The target is an FCP1 homology domain-containing protein from bacteria, with the sequence: MRLIFLDFDGVLHPLEPESLGLERFCWLPVLTSLLSGHDDVQIVVHSTWRYEYTNPELRALLGPLGMRFAGSAPRAPREQAIETVLQANRAIEHHLVLDDDAREFSGTAVNLLLLDSQRGISDEQAQADVTAWLLSTATPEATAQGRDT

The starting design is a 93-residue minibinder: MEFSEKEIEELAKLFLSFYKEAKKYAEEGKKTVEIEGFIFTAEDDSVKMYAKGSKKSLMLLEEDDTLEEAKEAIKFKLENNKKFKEAIKKLLQ

The predicted pose of the binder on its target:
């Protein structure tokens, strides 16, 4: 199983999206498309939105990604919350953290893909980096061809 | 920040005790209860705290949140929600 830790602000929309004429979650389709064909990838929300929204509400906000929703991270500083999830679930073989705030991370404890707050996942390099992670972490049997029958 | 770490810790202990009590009532079929002037509503796996007469929650905690998790949620709300901050100032007077 592979796990994405997902922030919202600066990832799925820019900071202050209304000032740019953009809607909240305007980049949700981008991430949805990137994950297409990777059915084992689940999502844990570590966004500060988890302090105000219940798990059913977070799942609903994720729209088409809601089927991948595995829960919200514990209410702790972001890196510590992510570490707690990883320690509690040894079935996680690979993880990726999508976040725009480097100040929340020491740089050594989790696999962070740091995004630009104003471009988030809409950034072409960010998309390429997610794609590279998906290709490099796919199970060797699935990557080889999936012809196990 | 206008609140000390000790004040935040005492608030966290207090609110965790309220949330545990509210969850116990929800298990008995009382999904909405009033404790110390706040309204607590059980929603799925969560409990939301409201000021009386408010449609917007003041805070969300999980029954199994640790003391440190509760403190972090309180810090976030104090920094980002004026209505919550004012309610806490009134509570601590």
């Amino acid at each position: 199983m592979r796990l994405i830790f997902l922030d919202f602000d600066g990832v799925l929309h820019p900071l202050e999206p209304e000032s740019l004429g953009l809607e909240r979650f305007c980049w949700l389709p981008v991430l949805t498309s990137l994950l297409s064909g990777h059915d084992d990838v689940q999502i844990v929300v570590h966004s500060t939105w988890r302090y105000e929204y219940t798990n059913p509400e977070l799942r609903a906000l994720l729209g088409p990604l809601g089927m991948r929703f595995a829960g919200s991270a514990p209410r702790a500083p972001r890196e510590q919350a992510i570490e707690t999830v990883l320690q509690a679930n040894r079935a996680i073989e690979h993880h990726l953290v999508l976040d725009d705030d480097a100040r929340e991370f020491s740089g050594t404890a989790v696999n962070l893909l740091l995004l630009d707050s104003q471009r988030g996942i809409s950034d072409e390099q960010a998309q390429a980096d997610v794609t590279a992670w998906l290709l490099s972490t796919a199970t060797p049997e699935a990557t080889a061809q999936g012809r196990d029958t | 920040m206008e609140f000390s770490e000790k004040e935040i810790e005492e608030l966290a202990k207090l609110f965790l005790s309220f949330y545990k009590e509210a969850k116990k009532y929800a298990e008995e079929g009382k999904k909405t209860v009033e404790i110390e002037g706040f309204i607590f509503t059980a929603e799925d796996d969560s409990v939301k705290m409201y000021a009386k007469g408010s449609k917007k929650s003041l805070m969300l905690l999980e029954e199994d949140d640790t003391l440190e998790e509760a403190k972090e949620a309180i810090k976030f709300k104090l920094e980002n929600n004026k209505k919550f901050k004012e309610a806490i100032k009134k509570l601590l007077q």

The site on the target comprises Thr48, Tyr51, Glu52, Pro56 and Glu57 in helices, and Tyr53, Thr54 and the stretch from Pro74 through Arg75 and Ala76 to Pro77 in loops. The binder meets it with its strands, their neighbouring loops and its second helix. All structures and effects on binding here are a model's predictions, and none has been measured. Every substitution is in the binder, and each variant is compared with its parent, the best design up to that point.

## Position 69: isoleucine

Checked in silico, p.Glu69Ile looks like a downgrade. In the parent, Glu69 on helix 2 lies against the target's Arg75 and hydrogen-bonds to its backbone. Isoleucine cannot make that bond, which may be part of the cost, but the variant has no reliable pose to inspect. The starting design stays.

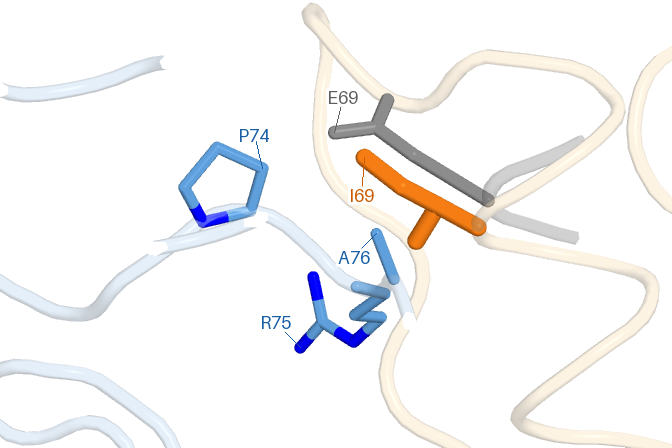
p.Glu69Ile overlaid on the parent's pose, with the old side chain in gray, the new one in orange and the target's Pro74, Arg75 and Ala76 in blue. Throughout, dashed lines are the polar contacts of just the one model drawn; the text follows the consensus of the predictions, so the two can differ.

## Position 65: phenylalanine

What p.Asp65Phe does to predicted binding is reduce it. Asp65, in a binder loop, forms a salt bridge with the target's Arg75. A phenyl ring cannot pair with that charge, and the model no longer places the binder with confidence. This parent seems to depend on the bridge, and Asp65 is kept.

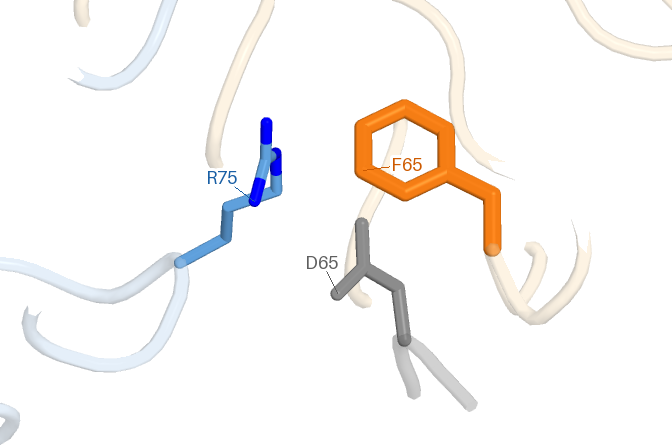
p.Asp65Phe beside the target's Arg75.

## Position 65: tyrosine

With p.Asp65Tyr, predicted binding drops. Tyrosine offers a hydroxyl but still gives up the charge facing the target's Arg75, and the pose is again uncertain. In this background, a more polar ring is apparently no replacement for the carboxylate.

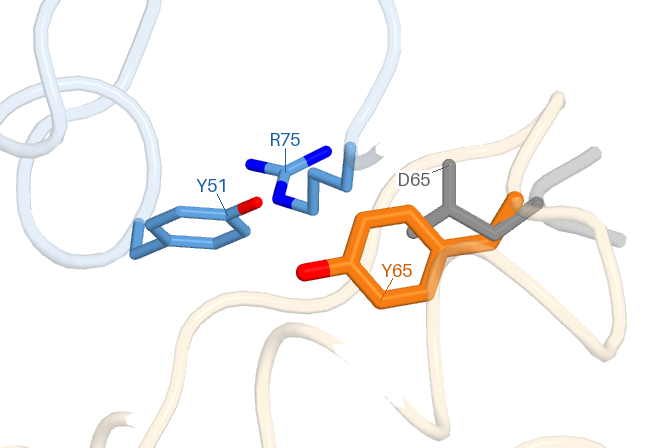
p.Asp65Tyr overlaid on the parent's pose, near the target's Tyr51 and Arg75.

## Position 48: tryptophan

p.Lys48Trp comes out of the calculation as a step down. Lys48 on binder strand 3 pairs with the target's Glu57, which also has the binder's Glu43 close by. Tryptophan would add bulk and leave those acids without the lysine's compensating charge. That is a plausible reason, though no dependable complex emerges to confirm it, and the lysine stays.

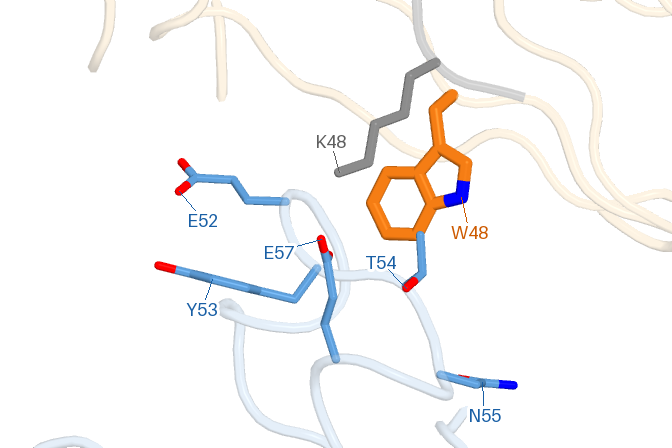
p.Lys48Trp overlaid on the parent's pose, near the target's Glu52, Tyr53, Thr54, Asn55 and Glu57.

## Position 57: valine

The modelled effect of p.Ser57Val is to improve binding. Ser57, in a binder loop, has no consistent contact with the target, whereas valine rests against the target's Glu52. Its methyl groups probably cover the aliphatic part of the glutamate, a gain that seems to outweigh the binder's Leu60 losing its packing on the target's Tyr51. This variant becomes the parent.

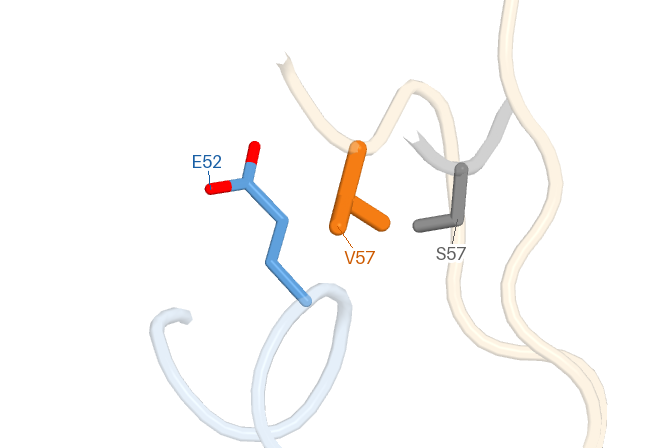
p.Ser57Val beside the target's Glu52.

## Position 69: aspartate

Given p.Glu69Asp, predicted binding falls sharply. In this parent Glu69 lies along the target's Arg75. Aspartate keeps the charge but is a methylene shorter, and the binder loses its well-defined placement. Together with the isoleucine result, this suggests the position needs both reach and a polar tip, so Glu69 remains.

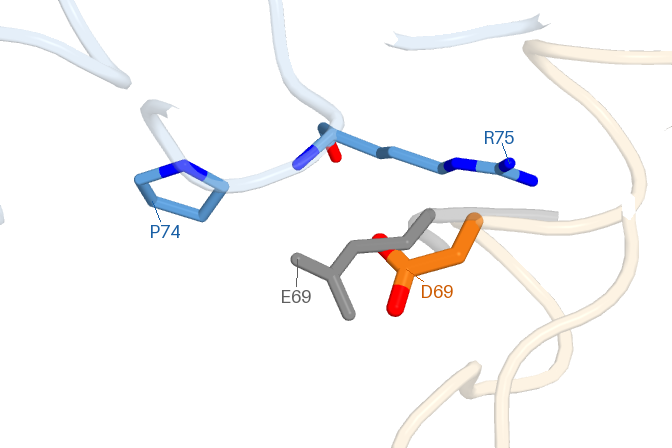
p.Glu69Asp near the target's Pro74 and Arg75.

## Position 62: aspartate

In silico, p.Glu62Asp looks like a wash. Glu62, in a binder loop, forms a salt bridge with the target's Arg75, which the shorter aspartate only grazes. The binder's Val57 also loses contact with the target's Glu52. These losses would suggest a penalty, so the contacts do not explain the level result. The parent is unchanged.

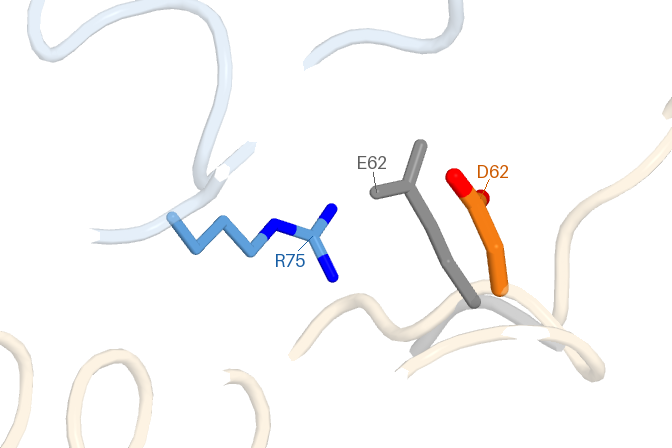
p.Glu62Asp beside the target's Arg75.

## Position 60: alanine

What p.Leu60Ala does to computed binding is cut it severely. Leu60 on binder strand 4 packs against the target's Glu52 and Thr54, while its main chain hydrogen-bonds to the backbone of the target's Tyr51 and to Arg75. Alanine could in principle keep those bonds, yet no trustworthy pose remains. The side chain's bulk is probably needed to seat the strand, and the substitution is dropped.

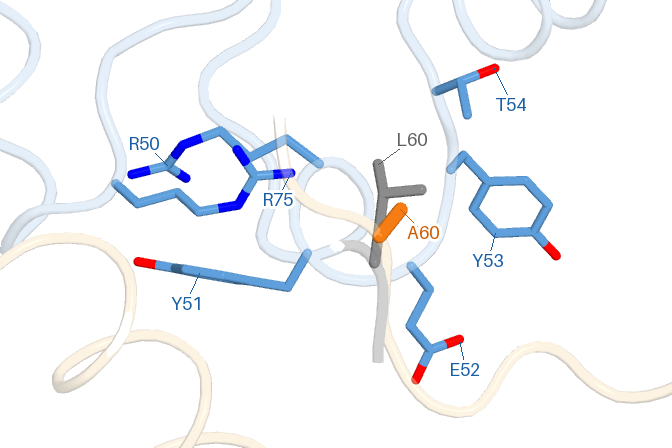
p.Leu60Ala among the target's Arg50, Tyr51, Glu52, Tyr53, Thr54 and Arg75.

## Positions 44 and 65: glutamate and serine

With p.Asp44Glu/p.Asp65Ser, predicted binding drops steeply. Of these binder loop residues, Asp44 just brushes the target's Pro56, while Asp65 pairs with the target's Arg75. Serine cannot keep that salt bridge, and the docking becomes uncertain. The lost bridge is a natural suspect, but neither substitution is tested alone, and neither is carried forward.

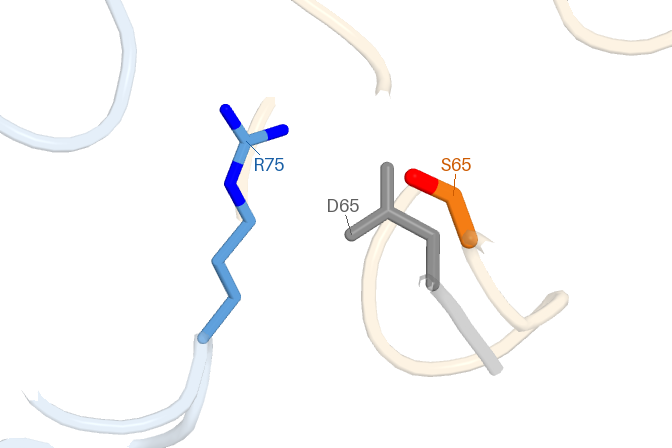
The p.Asp65Ser substitution beside the target's Arg75.

## Position 72: arginine

Run through the model, p.Glu72Arg looks like a major downgrade. Glu72 on binder helix 2 rests on the target's Ala76 and Pro77. Arginine would bring a long, positively charged side chain close to the target's Arg75, so repulsion or crowding could be responsible. Without a settled pose, these cannot be told apart. The parent stands.

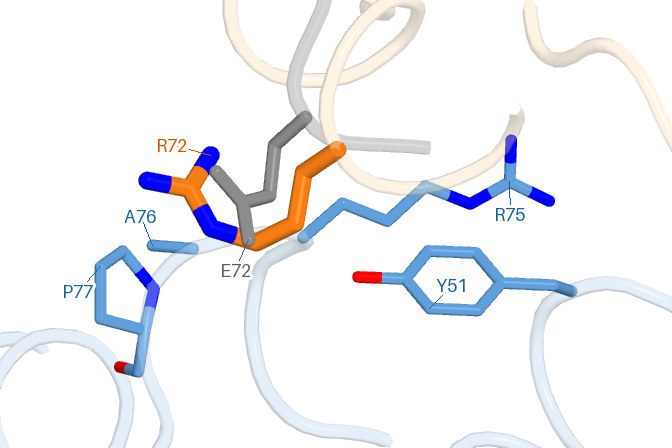
p.Glu72Arg near the target's Tyr51, Arg75, Ala76 and Pro77.

## Position 72: histidine

The predicted effect of p.Glu72His is to strengthen binding. Histidine keeps the glutamate's packing on the target's Ala76 and Pro77, extends it to Arg75 and hydrogen-bonds to the target's Tyr51. A compact, mostly neutral ring seems well suited to lying against this loop while reaching the tyrosine. His72 joins Val57 in the new parent.

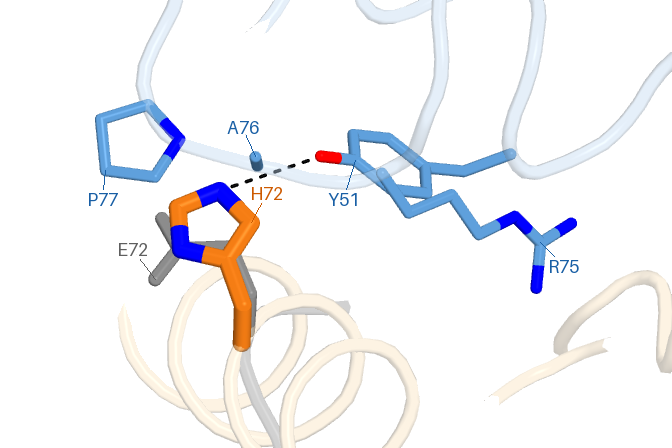
p.Glu72His with the target's Tyr51, Arg75, Ala76 and Pro77.

## Position 65: tyrosine in the His72 parent

Given p.Asp65Tyr on this parent, predicted binding stays level. The tyrosine packs against the target's Arg75 in place of the salt bridge, and the binder's Glu62, Asp64 and Glu69 now pair with that arginine, although Leu60 loses its main-chain bond to it. The neighbouring acids seem to compensate, so the cost of removing Asp65 depends on the background. With no gain, Asp65 is retained.

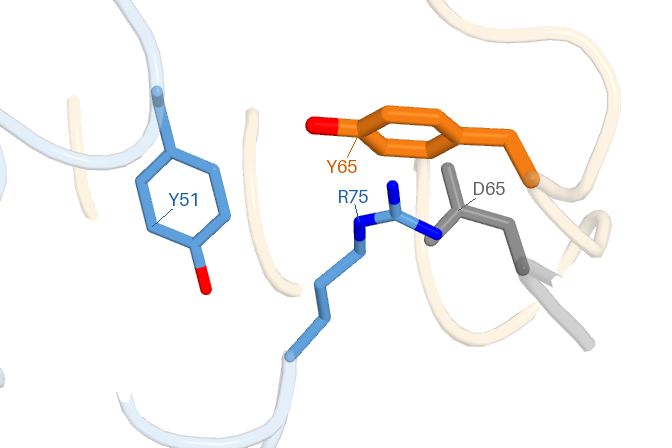
p.Asp65Tyr near the target's Tyr51 and Arg75.

## Positions 60 and 76: valine and tyrosine

Checked computationally, p.Leu60Val/p.Phe76Tyr looks like a large upgrade. Val60 keeps the leucine's main-chain bonds to the target's Tyr51 and Arg75, and its packing spreads from Glu52 and Thr54 to include Tyr51 and Tyr53. On binder helix 2, Tyr76 lies against the target's Thr48 and Tyr51, as phenylalanine did. Elsewhere, the binder's Ser46 now touches the target's Thr54, and Glu69 regains its bond to the Arg75 backbone.

Valine favors strand conformations and, unlike alanine, may have enough bulk to seat the strand snugly. Still, the gain cannot be assigned to either substitution alone, and both go forward.

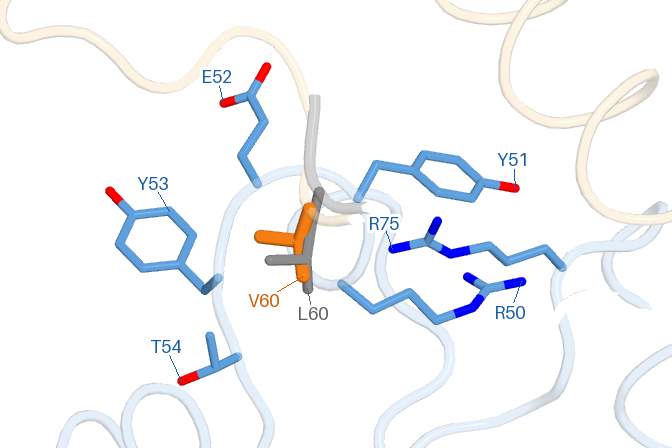
The p.Leu60Val substitution among the target's Arg50, Tyr51, Glu52, Tyr53, Thr54 and Arg75.

## Positions 72 and 73: phenylalanine and valine

What p.His72Phe/p.Ala73Val does to predicted binding is essentially nothing. On binder helix 2, Phe72 covers the target's Arg75, Ala76 and Pro77 as histidine did, but lacks the hydrogen bond to Tyr51. Val73 touches the target's Tyr51 and Arg75, just as alanine did. Either ring packing matters more than that bond, or the added nonpolar surface offsets its loss. The parent keeps His72 and Ala73.

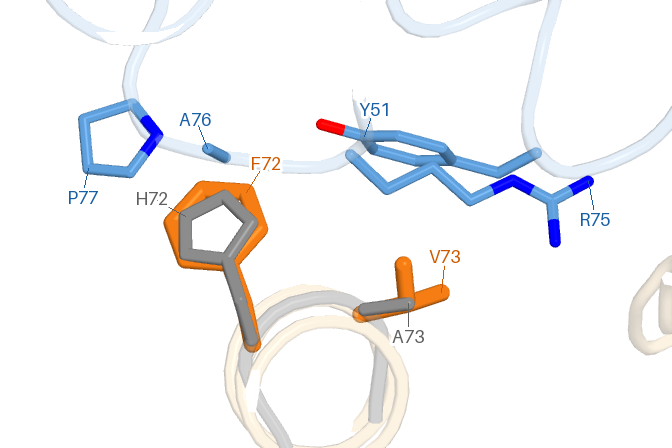
p.His72Phe/p.Ala73Val with the target's Tyr51, Arg75, Ala76 and Pro77.

## Position 62: tryptophan

With p.Glu62Trp, modelled binding declines. Glu62 makes only glancing contact with the target's Arg75 in this parent, and tryptophan packs against it properly. However, the binder's Ser46 leaves the target's Thr54, and Glu69 loses its bond to the Arg75 backbone. The indole may gain its contact by nudging the rest of the interface, and it is not kept.

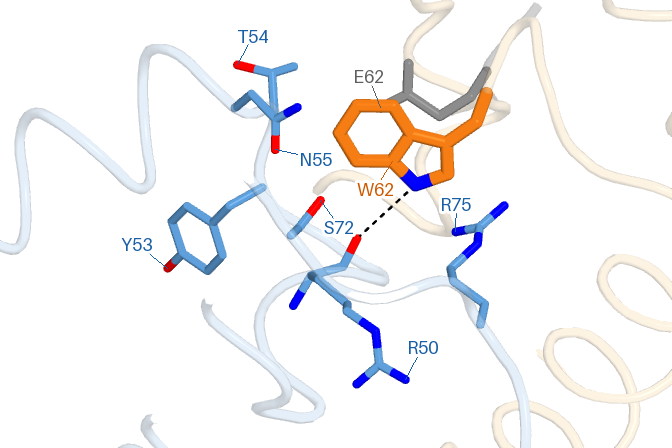
p.Glu62Trp near the target's Arg50, Tyr53, Thr54, Asn55, Ser72 and Arg75.

## Position 77: isoleucine

In the model, p.Lys77Ile is a substantial downgrade. Lys77 on binder helix 2 forms a salt bridge with the target's Glu52, while isoleucine, shorter and uncharged, makes no lasting contact with the target. Losing that charge pair with nothing in return is the likely explanation, so Lys77 stays.

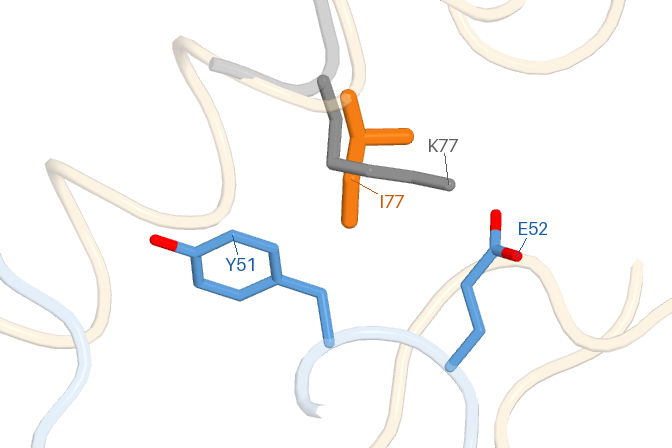
p.Lys77Ile near the target's Tyr51 and Glu52.

## Position 62: aspartate in the Val60/Tyr76 parent

The computed effect of p.Glu62Asp on this parent is to weaken binding greatly. Aspartate forms a salt bridge with the target's Arg75, which the glutamate hardly reaches. The binder's Lys48 also gains contact with the target's Thr54, and His72 with Tyr51. These additions do not account for the drop, and the same substitution was neutral earlier, so an extra salt bridge is no guarantee of a better design. Glu62 is retained.

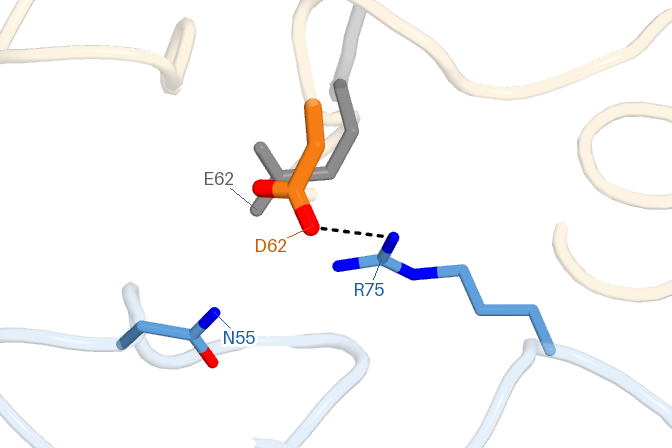
p.Glu62Asp near the target's Asn55 and Arg75.

## The final design and what the target wants

The best design carries p.Ser57Val/p.Leu60Val/p.Glu72His/p.Phe76Tyr. It has a confidently modelled interface and is predicted to bind far better than the starting design.

Its sequence is: MEFSEKEIEELAKLFLSFYKEAKKYAEEGKKTVEIEGFIFTAEDDSVKMYAKGSKKVLMVLEEDDTLEEAKHAIKYKLENNKKFKEAIKKLLQ

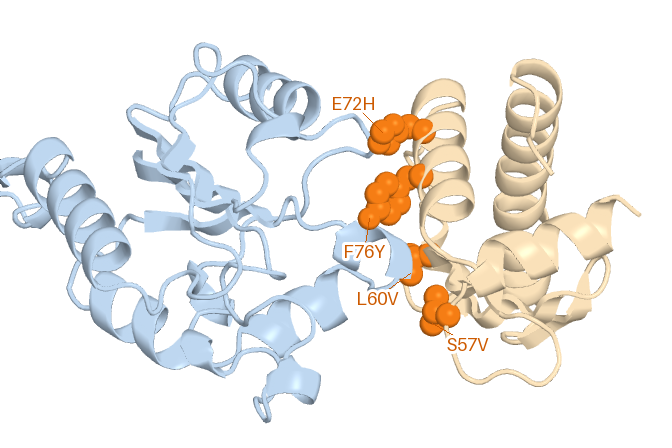
The final complex, with the target in pale blue, the binder in pale orange and the side chains that differ from the start as orange spheres.

The predictions favor a binder that fits closely around the target's Tyr51 and Arg75. Binder position 60 bonds to both through its main chain and needs an aliphatic side chain larger than alanine. The best combination seen is Val60 with Tyr76, whose ring lies on the target's Thr48 and Tyr51. Binder position 72 favors a ring against the target's Arg75 to Pro77 loop: histidine helps, and phenylalanine is tolerated alongside Val73. At binder position 57, valine is preferred to serine for covering the target's Glu52.

Around this packing, the predictions favor lysines at binder positions 48 and 77, facing the target's Glu57 and Glu52. Near the target's Arg75, they favor a full-length glutamate at binder position 69 and aspartate at 65, the latter replaceable in a background where neighbouring acids take over.

They argue against hydrophobic replacements for those lysines, isoleucine or aspartate at binder position 69, arginine at 72 and alanine at 60. Glu62 is best left alone, since tryptophan and aspartate each add contact with the target's Arg75 in the final background and still lower predicted binding.